Engineer: The target is a DUF1798 domain-containing protein from Staphylococcus.

Target sequence: MDTMLINDLINELHTIEDRYNIVKNSETNYDFYEVVYPYSQAIDTKLENLIKLKPQIIQLSYMNANKFDLLIKSYKELSVDCHFYRTSKKLFNEKLKAVNYDLNYIYQTIEG

Starting nanobody, numbered sequentially along the chain: QVQLVESGGGLVQAGGSLRLSCAVSGRTSSTGSFGWFRQAPGKEREFVAGILRSPGLTYVADSAKGRFTISRDNAKNSVYLQMDSLKPEDTALYYCAASNDLLLKRLPRPENYDYWGQGTQVTVSS

Predicted starting complex, target first:
């Protein structure tokens, strides 16, 4: 139904990845109140709209309620964790790839 | 190793506009913020405006608020200073600078910047 929302969330992963790369290369953190909190709130709002589509998304062949809930949880975690040097590179990249895969599956299956 | 090259300076009449550019090259991946500073003859170097690489949050000195705008183009690795309503008091050598700092409140402090350009002259005639 709302493929523009899903595509927006896919594209936003580039911002998340870019911020993480800046953090790891600069070895500094973003300010929580000036940057992290406003960003995480904006992401949460987008995710609330995706949650409204949950009944439709969990009907897709490779989706279910547990996978959808994990997708939402993982996206929220990425939106915060990308701002901190302590975030594990391995775990961050694994989570980023999983979220990207799930969102692209949803997008392509709805489009198609 | 980050290199900064300013351009766009020149002579302009009071009330006029100029757009300064700062081409950023080298190991830009560690650069988190950019600033414009200026220095008039016989005066100390002063902060004009600064910007975070991501998000593009800005901080503008009181002397420049409403007249100057700092911006960035990630695709061109460039930082800009749009200067409008120029006054003779804006005459100075303008420097672009880069830092790994991600804190907006620290952008005005020149000691936080690791890399500096050579400067571009802006002269505003009355």
């Amino acid at each position: 139904m709302d493929t523009m929302l899903i595509n927006d969330l896919i594209n936003e992963l580039h911002t998340i990845e870019d911020r993480y790369n800046i953090v790891k290369n600069s070895e500094t953190n973003y300010d929580f109140y000036e940057v992290v909190y406003p960003y995480s709130q904006a992401i949460d709002t987008k995710l609330e709209n995706l949650i409204k589509l949950k009944p439709q998304i969990i009907q897709l062949s490779y989706m279910n309620a547990n996978k959808f809930d994990l997708l939402i949880k993982s996206y929220k975690e990425l939106s915060v964790d990308c701002h901190f040097y302590r975030t594990s590179k391995k775990l961050f990249n694994e989570k980023l790839k999983a979220v990207n895969y799930d969102l692209n599956y949803i997008y392509q299956t709805i489009e198609g | 190793q980050v290199q900064l090259v300013e351009s766009g300076g020149g002579l302009v009449q009071a009330g006029g506009s100029l757009r300064l550019s700062c081409a950023v090259s080298g190991r830009t991946s560690s650069t988190g913020s950019f600033g414009w500073f200026r220095q008039a003859p016989g005066k100390e170097r002063e902060f004009v405006a600064g910007i975070l690489r991501s998000p593009g949050l800005t901080y503008v000195a009181d002397s420049a608020k409403g007249r100057f705008t700092i911006s960035r183009d990630n695709a061109k690795n460039s930082v800009y200073l749009q200067m409008d309503s120029l006054k003779p008091e804006d005459t100075a050598l303008y420097y672009c600078a880069a830092s790994n700092d991600l804190l907006l409140k620290r952008l005005p402090r020149p000691e936080n910047y690791d890399y500096w350009g050579q400067g571009t002259q802006v002269t505003v005639s009355s």

Analyst: Every structure and binding outcome here is a computed prediction, not a measurement.

Engineer: What does L104S, in the nanobody's CDR3, do?

Analyst: It is predicted to weaken binding, so the starting design remains our reference. Leu104 only grazes the target's Glu34, and the serine mutant has no reliable bound pose. That faint contact hardly explains the loss.

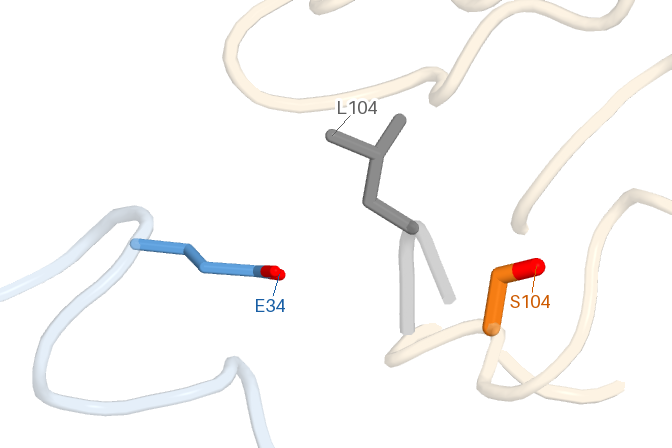
L104S is overlaid on the reference pose, with the old side chain gray, the new one orange and target Glu34 blue. Dashes in these pictures mark polar contacts in a single prediction; the description keeps to bonds found in a majority of the models.

Engineer: How about R53Y and L57M in CDR2, together with L104F?

Analyst: Together they are predicted to weaken binding. In the reference, Arg53 forms a salt bridge with target Asp18 and rests against Ile22, while the binder's Leu57 and Leu104 make only glancing contacts. The mutant cannot be placed with confidence, and no single mutation can take the blame.

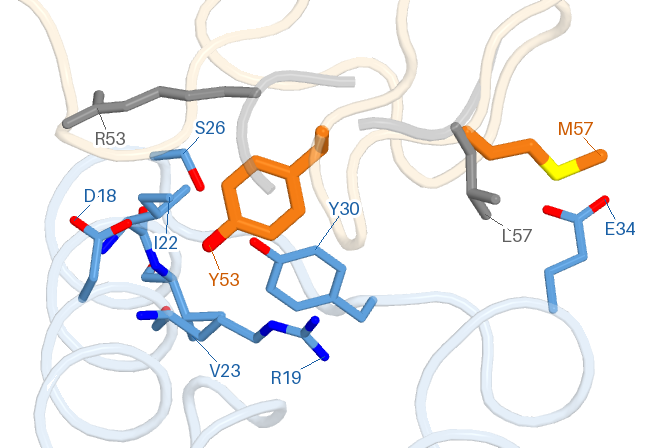
L57M and R53Y are overlaid on the reference pose near target Asp18, Ile22, Tyr30 and Glu34.

Engineer: And R53Y with S30L in CDR1 and L103Y in CDR3?

Analyst: Predicted binding weakens again. The binder's Ser30 lies against target Asn25, and its Leu103 against target Asp31. Larger side chains may fit poorly there, but the mutant's pose is too uncertain to tell. R53Y appears in both combinations, though never alone.

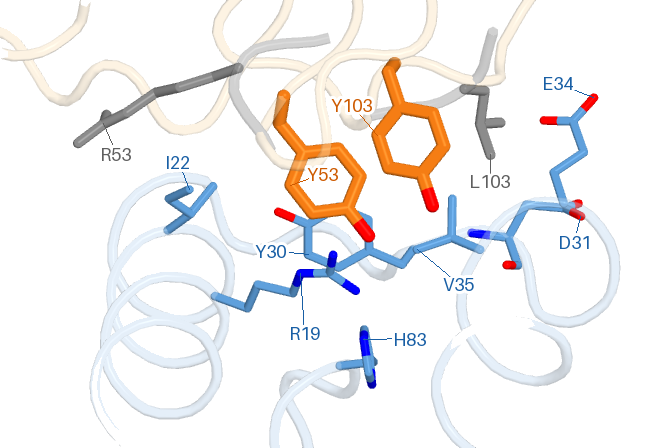
L103Y and R53Y are laid onto the reference pose beside target Ile22, Tyr30, Asp31 and Glu34.

Engineer: What happens with S29G in CDR1?

Analyst: It is predicted to strengthen binding and becomes the reference. Ser29 leans on the target's Asn25, whereas Gly29 makes a backbone hydrogen bond to it. Glycine's flexibility may let the loop turn its backbone toward that residue.

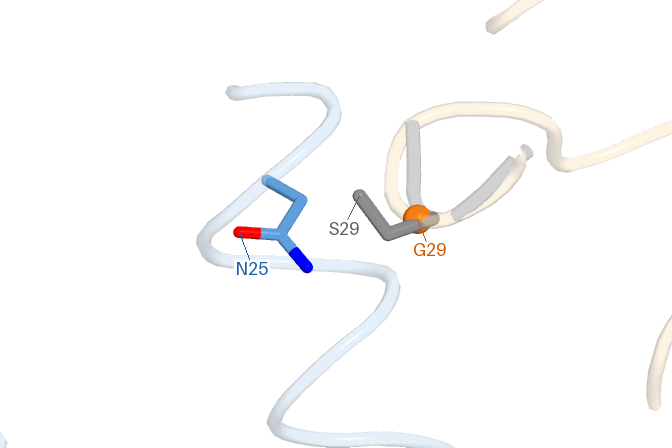
S29G is shown beside target Asn25.

Engineer: From there, what about S30Y, L103G and L104K?

Analyst: That set is predicted to weaken binding sharply, and we leave it behind. No dependable pose emerges. It puts a bulky ring beside target Asn25, removes the leucine lying against target Asp31 and adds a positive charge near target Glu34. Any attraction from the lysine seems insufficient to compensate.

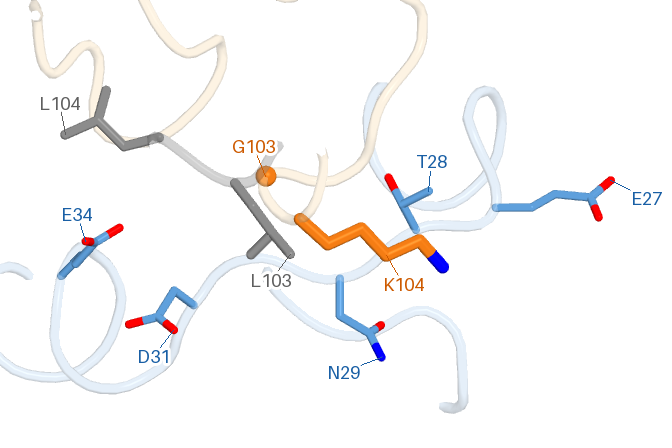
L103G and L104K are overlaid on the reference pose near target Asn29, Asp31 and Glu34.

Engineer: What does D101T do in CDR3?

Analyst: The prediction is stronger binding, so Thr101 joins the reference. Neither residue touches the target steadily, and the binder's Arg53 even loses its salt bridge to target Asp18, so these contacts don't explain the gain. Swapping a charge for a branched, neutral side chain might favor a useful loop shape.

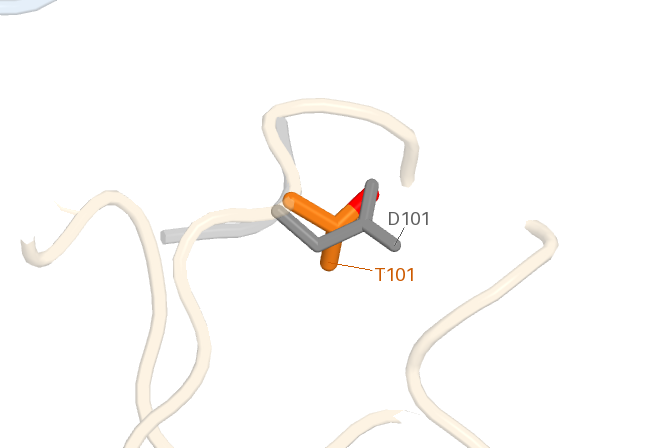
D101T is shown with no target residue close enough to draw.

Engineer: Suppose we combine S30P, R53K and L102F.

Analyst: They are predicted to weaken binding greatly, so the reference stands. Its Leu102 nestles among target Ile22, Val23, Thr28, Asn29 and Tyr30, and its Arg53 also meets Ile22. Phenylalanine could crowd that site, lysine could pack differently, and proline could distort CDR1. Without a trustworthy pose or separate mutants, these remain guesses.

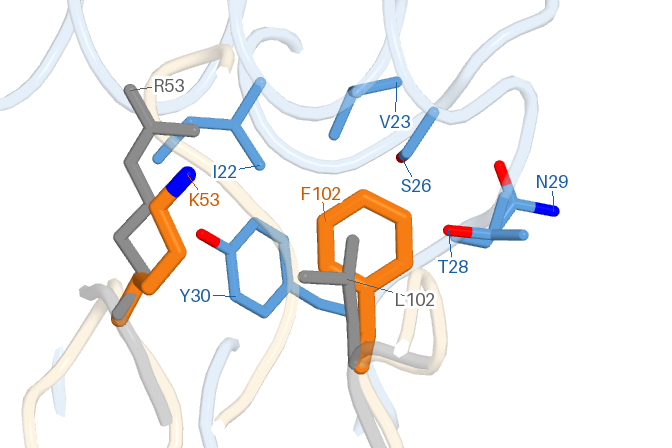
L102F and R53K are laid onto the reference pose among target Ile22, Val23, Thr28, Asn29 and Tyr30.

Engineer: What about G29D, T101D and R106L?

Analyst: Binding is predicted to be much weaker, and none is kept. In the reference, Gly29 now only brushes target Asn25, while Thr101 and Arg106 in CDR3 have no lasting target contact. The mutant has no convincing placement. Undoing the favorable D101T plausibly contributes, but the effects cannot be separated.

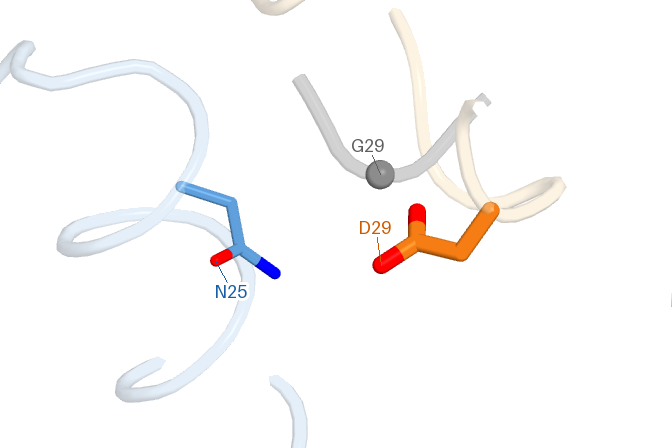
G29D is overlaid on the reference pose next to target Asn25.

Engineer: And T31V in CDR1, S54L in CDR2 and D114K in CDR3?

Analyst: This combination is predicted to strengthen binding, and all three carry forward. Ser54 hydrogen-bonds to target Arg19. Leu54 trades that bond for packing against target Asp18, Arg19 and Ile22, while keeping the backbone hydrogen bond to target Tyr30. Charged residues have carbon-rich stems, so together with Ile22 they can offer leucine a nonpolar surface. Binder position 31 still just skims Ile22, and position 114 still lacks steady contact. S54L is the likeliest contributor, though it isn't isolated.

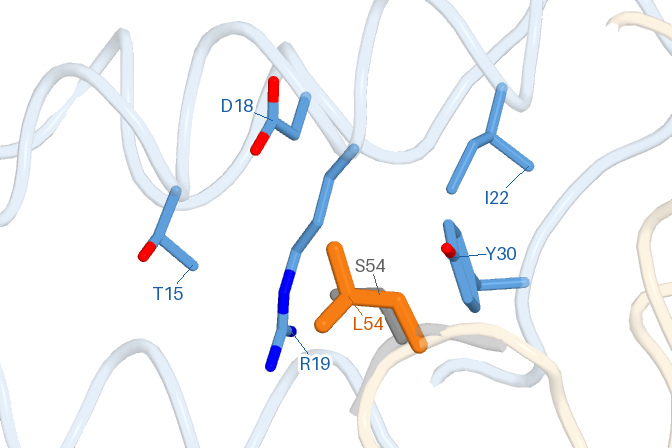
S54L is shown with target Thr15, Asp18, Arg19, Ile22 and Tyr30.

Engineer: How does R53F fare alone?

Analyst: It is predicted to weaken binding severely, so Arg53 stays. The arginine lies against target Ile22, and the phenylalanine mutant yields no credible pose. A ring might seem suited to isoleucine, yet combinations containing tyrosine or lysine here also lose ground. Arginine's particular reach and shape may matter more than hydrophobicity or charge alone.

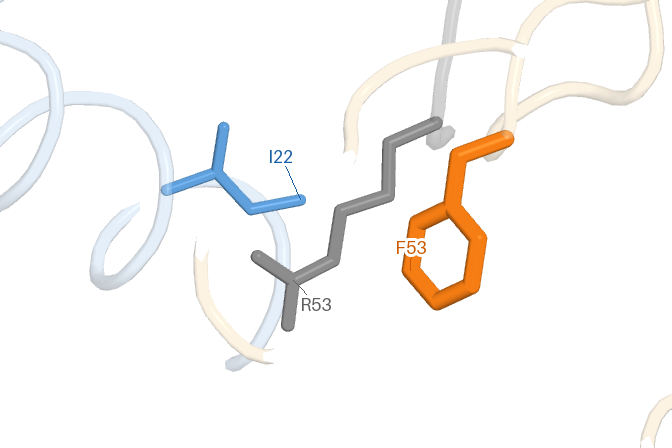
R53F is shown beside target Ile22.

Engineer: What about N100D in CDR3?

Analyst: Weaker binding is predicted. Asn100 hydrogen-bonds to the backbone of target Ser26, while Asp100 instead has a backbone hydrogen bond to target Thr28. Asparagine's amide can donate a hydrogen bond to a backbone carbonyl and aspartate's carboxylate cannot, which probably accounts for the difference.

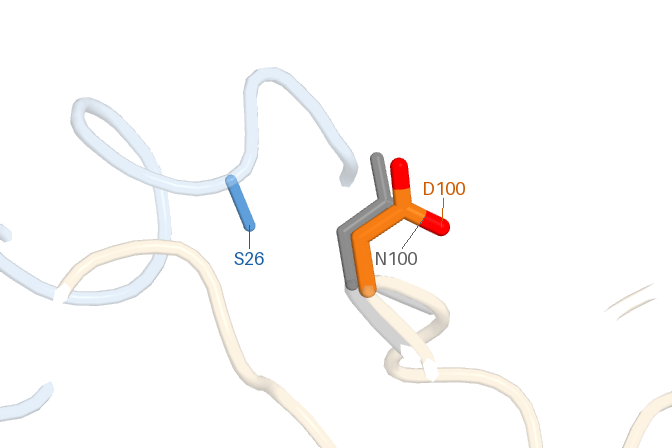
N100D is shown next to target Ser26.

Engineer: What comes of G29D with L103N and P108V?

Analyst: They are predicted to strengthen binding, making this the new reference. Asp29 settles against target Asn25, which glycine only grazes. Asn103 gives up leucine's packing on target Asp31 for light contact with Asp31 and Glu34, and binder position 108, in CDR3, has no steady contact either way. A polar residue may suit that acidic patch, but credit can't be assigned. G29D also appears in a much poorer mutant, so a combination's outcome needn't reflect each member.

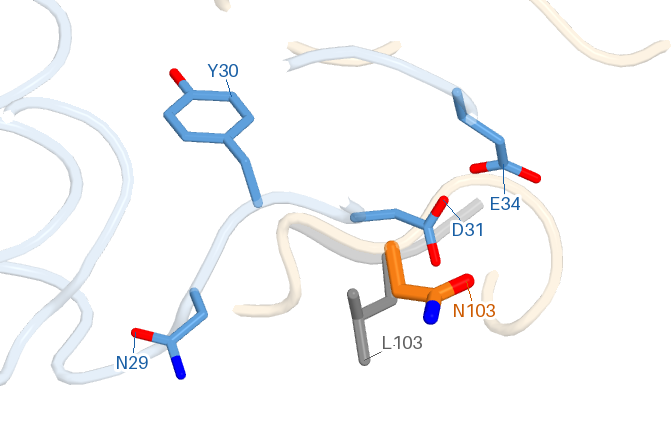
L103N is shown with target Asn29, Tyr30, Asp31 and Glu34.

Engineer: How about S30T, L54G and L57V?

Analyst: Predicted binding weakens, and the reference holds. Gly54 loses leucine's packing on the target helix and the backbone hydrogen bond to target Tyr30. The binder's Arg53 and Pro55 gain contacts with that tyrosine, apparently without making up for it. Its Thr30 skims the same residues as serine, and Val57 slips away from target Glu34. This fits a useful role for Leu54 without proving it.

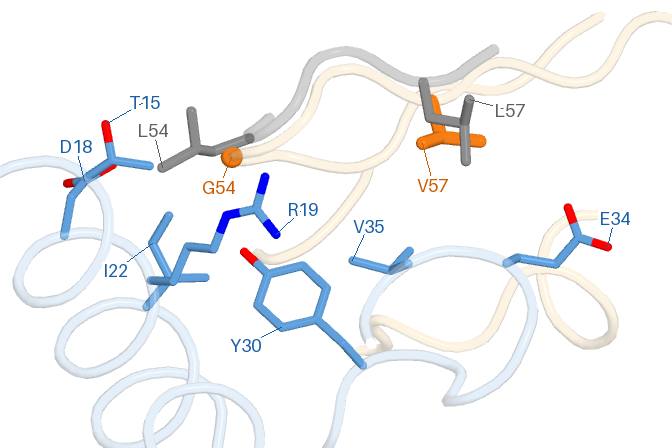
L54G and L57V are shown with target Asp18, Arg19, Ile22, Tyr30, Glu34 and Val35.

Engineer: What does L57R do?

Analyst: It is predicted to weaken binding. Leu57 lightly touches target Glu34 and Val35, whereas Arg57 forms a salt bridge with Glu34 and a hydrogen bond to its backbone. Those gains don't explain the outcome. Perhaps stripping water from the charges and restraining a long side chain costs more than the bonds return.

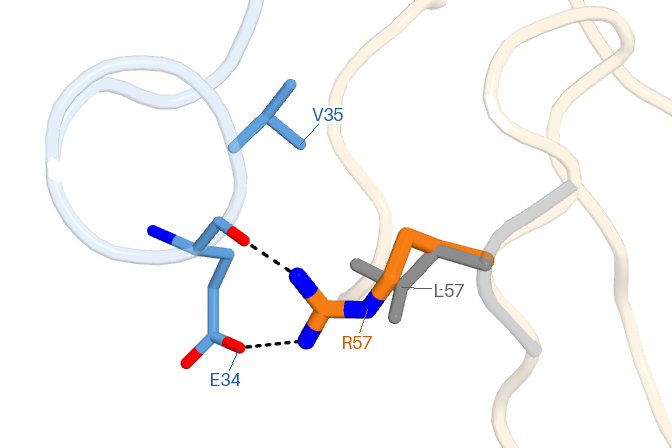
L57R is shown beside target Glu34 and Val35.

Engineer: And L52I, in CDR2?

Analyst: That swap is predicted to weaken binding too. Leu52 sits against the target's Tyr30, which Ile52 scarcely reaches, and the binder's Asn100 stops packing against target Ser26. Isoleucine is the same size but branches closer to the backbone, so shape appears to matter here.

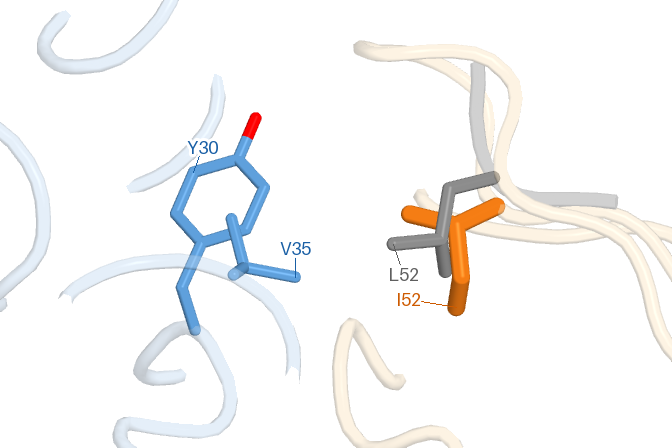
L52I is shown with target Tyr30 and Val35.

Engineer: What about L57V by itself?

Analyst: The prediction is weaker binding, so Leu57 stays. The shorter valine keeps a light touch on target Val35 but loses Glu34. Taken with L57R, this suggests a preference for a nonpolar side chain of leucine's reach. It also means L54G can't be assumed to bear all the blame in the earlier combination.

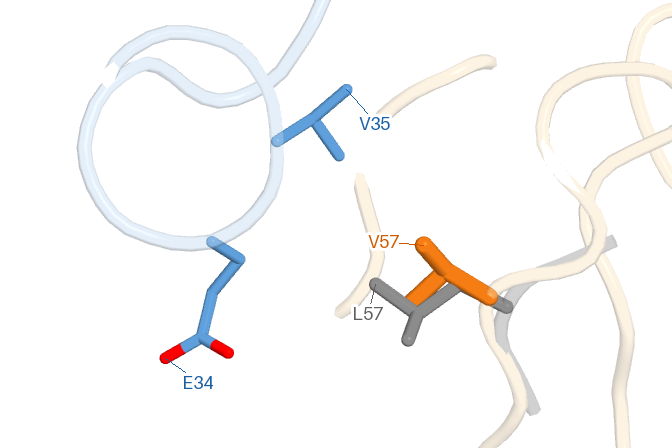
L57V is shown near target Glu34 and Val35.

Engineer: And L102V in CDR3?

Analyst: It is predicted to weaken binding. Val102 still lies against target Thr28, Asn29 and Tyr30 and adds a backbone hydrogen bond to Thr28, but no longer packs against Ile22 and Val23. The binder's Asp29 also loses its packing on target Asn25. Leucine seems long enough to span the target's loop and helix, while valine falls short.

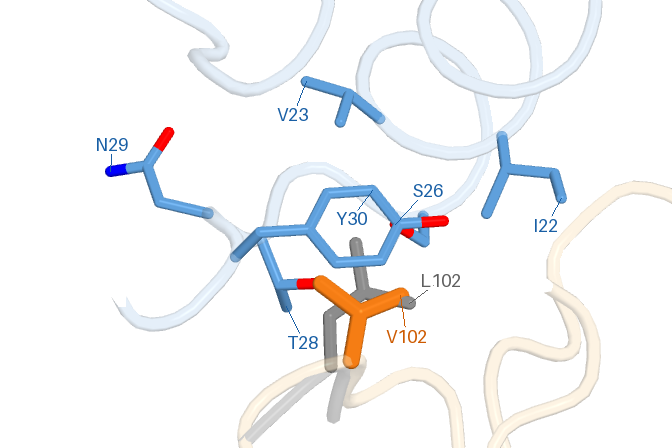
L102V is shown among target Ile22, Val23, Ser26, Thr28, Asn29 and Tyr30.

Engineer: Which design comes out best overall?

Analyst: The current reference, which differs from the start by S29D, T31V, S54L, D101T, L103N, P108V and D114K. It is predicted to bind far more strongly than the starting nanobody, with moderate confidence in the modeled interface.

Its sequence is: QVQLVESGGGLVQAGGSLRLSCAVSGRTDSVGSFGWFRQAPGKEREFVAGILRLPGLTYVADSAKGRFTISRDNAKNSVYLQMDSLKPEDTALYYCAASNTLNLKRLVRPENYKYWGQGTQVTVSS

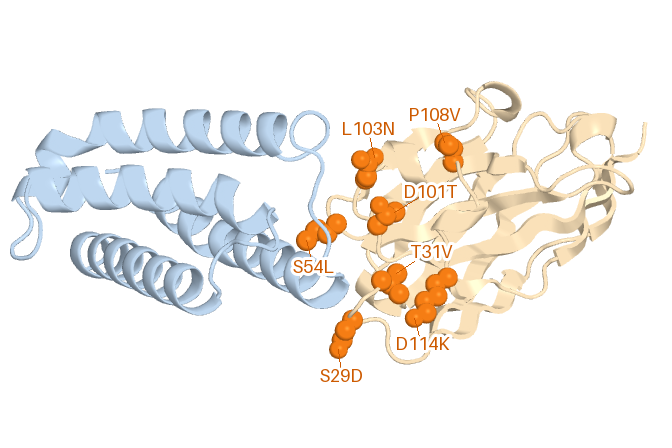
The final complex shows the target in pale blue and the binder in pale orange, with side chains that differ from the start as orange spheres.

Engineer: So what does this target want from a binder?

Analyst: The predictions favor well-fitted leucines around the target's Ile22 and Tyr30. In CDR3, Leu102 spans helix and loop, with Asn100 supplying an amide for the backbone of target Ser26. In CDR2, Leu52 meets target Tyr30, Arg53 lies against Ile22, Leu54 covers Asp18, Arg19 and Ile22, and Pro55, never varied, rests on Arg19 and Val35.

Around that core, they favor leucines at binder positions 57 and 104, the latter ending up packed against target Glu34 with a backbone hydrogen bond, and threonine over aspartate at 101. The binder's Asp29, against target Asn25, and its Asn103 are supported only as part of a combination.

The predictions argue against an aromatic ring at binder position 53, an acid at 100, serine at 104, and replacing leucine with a side chain that branches nearer the backbone at 52, 57 or 102. They also discourage chasing salt bridges here: modeled binding improves despite losing the one to target Asp18, and declines despite gaining one to target Glu34.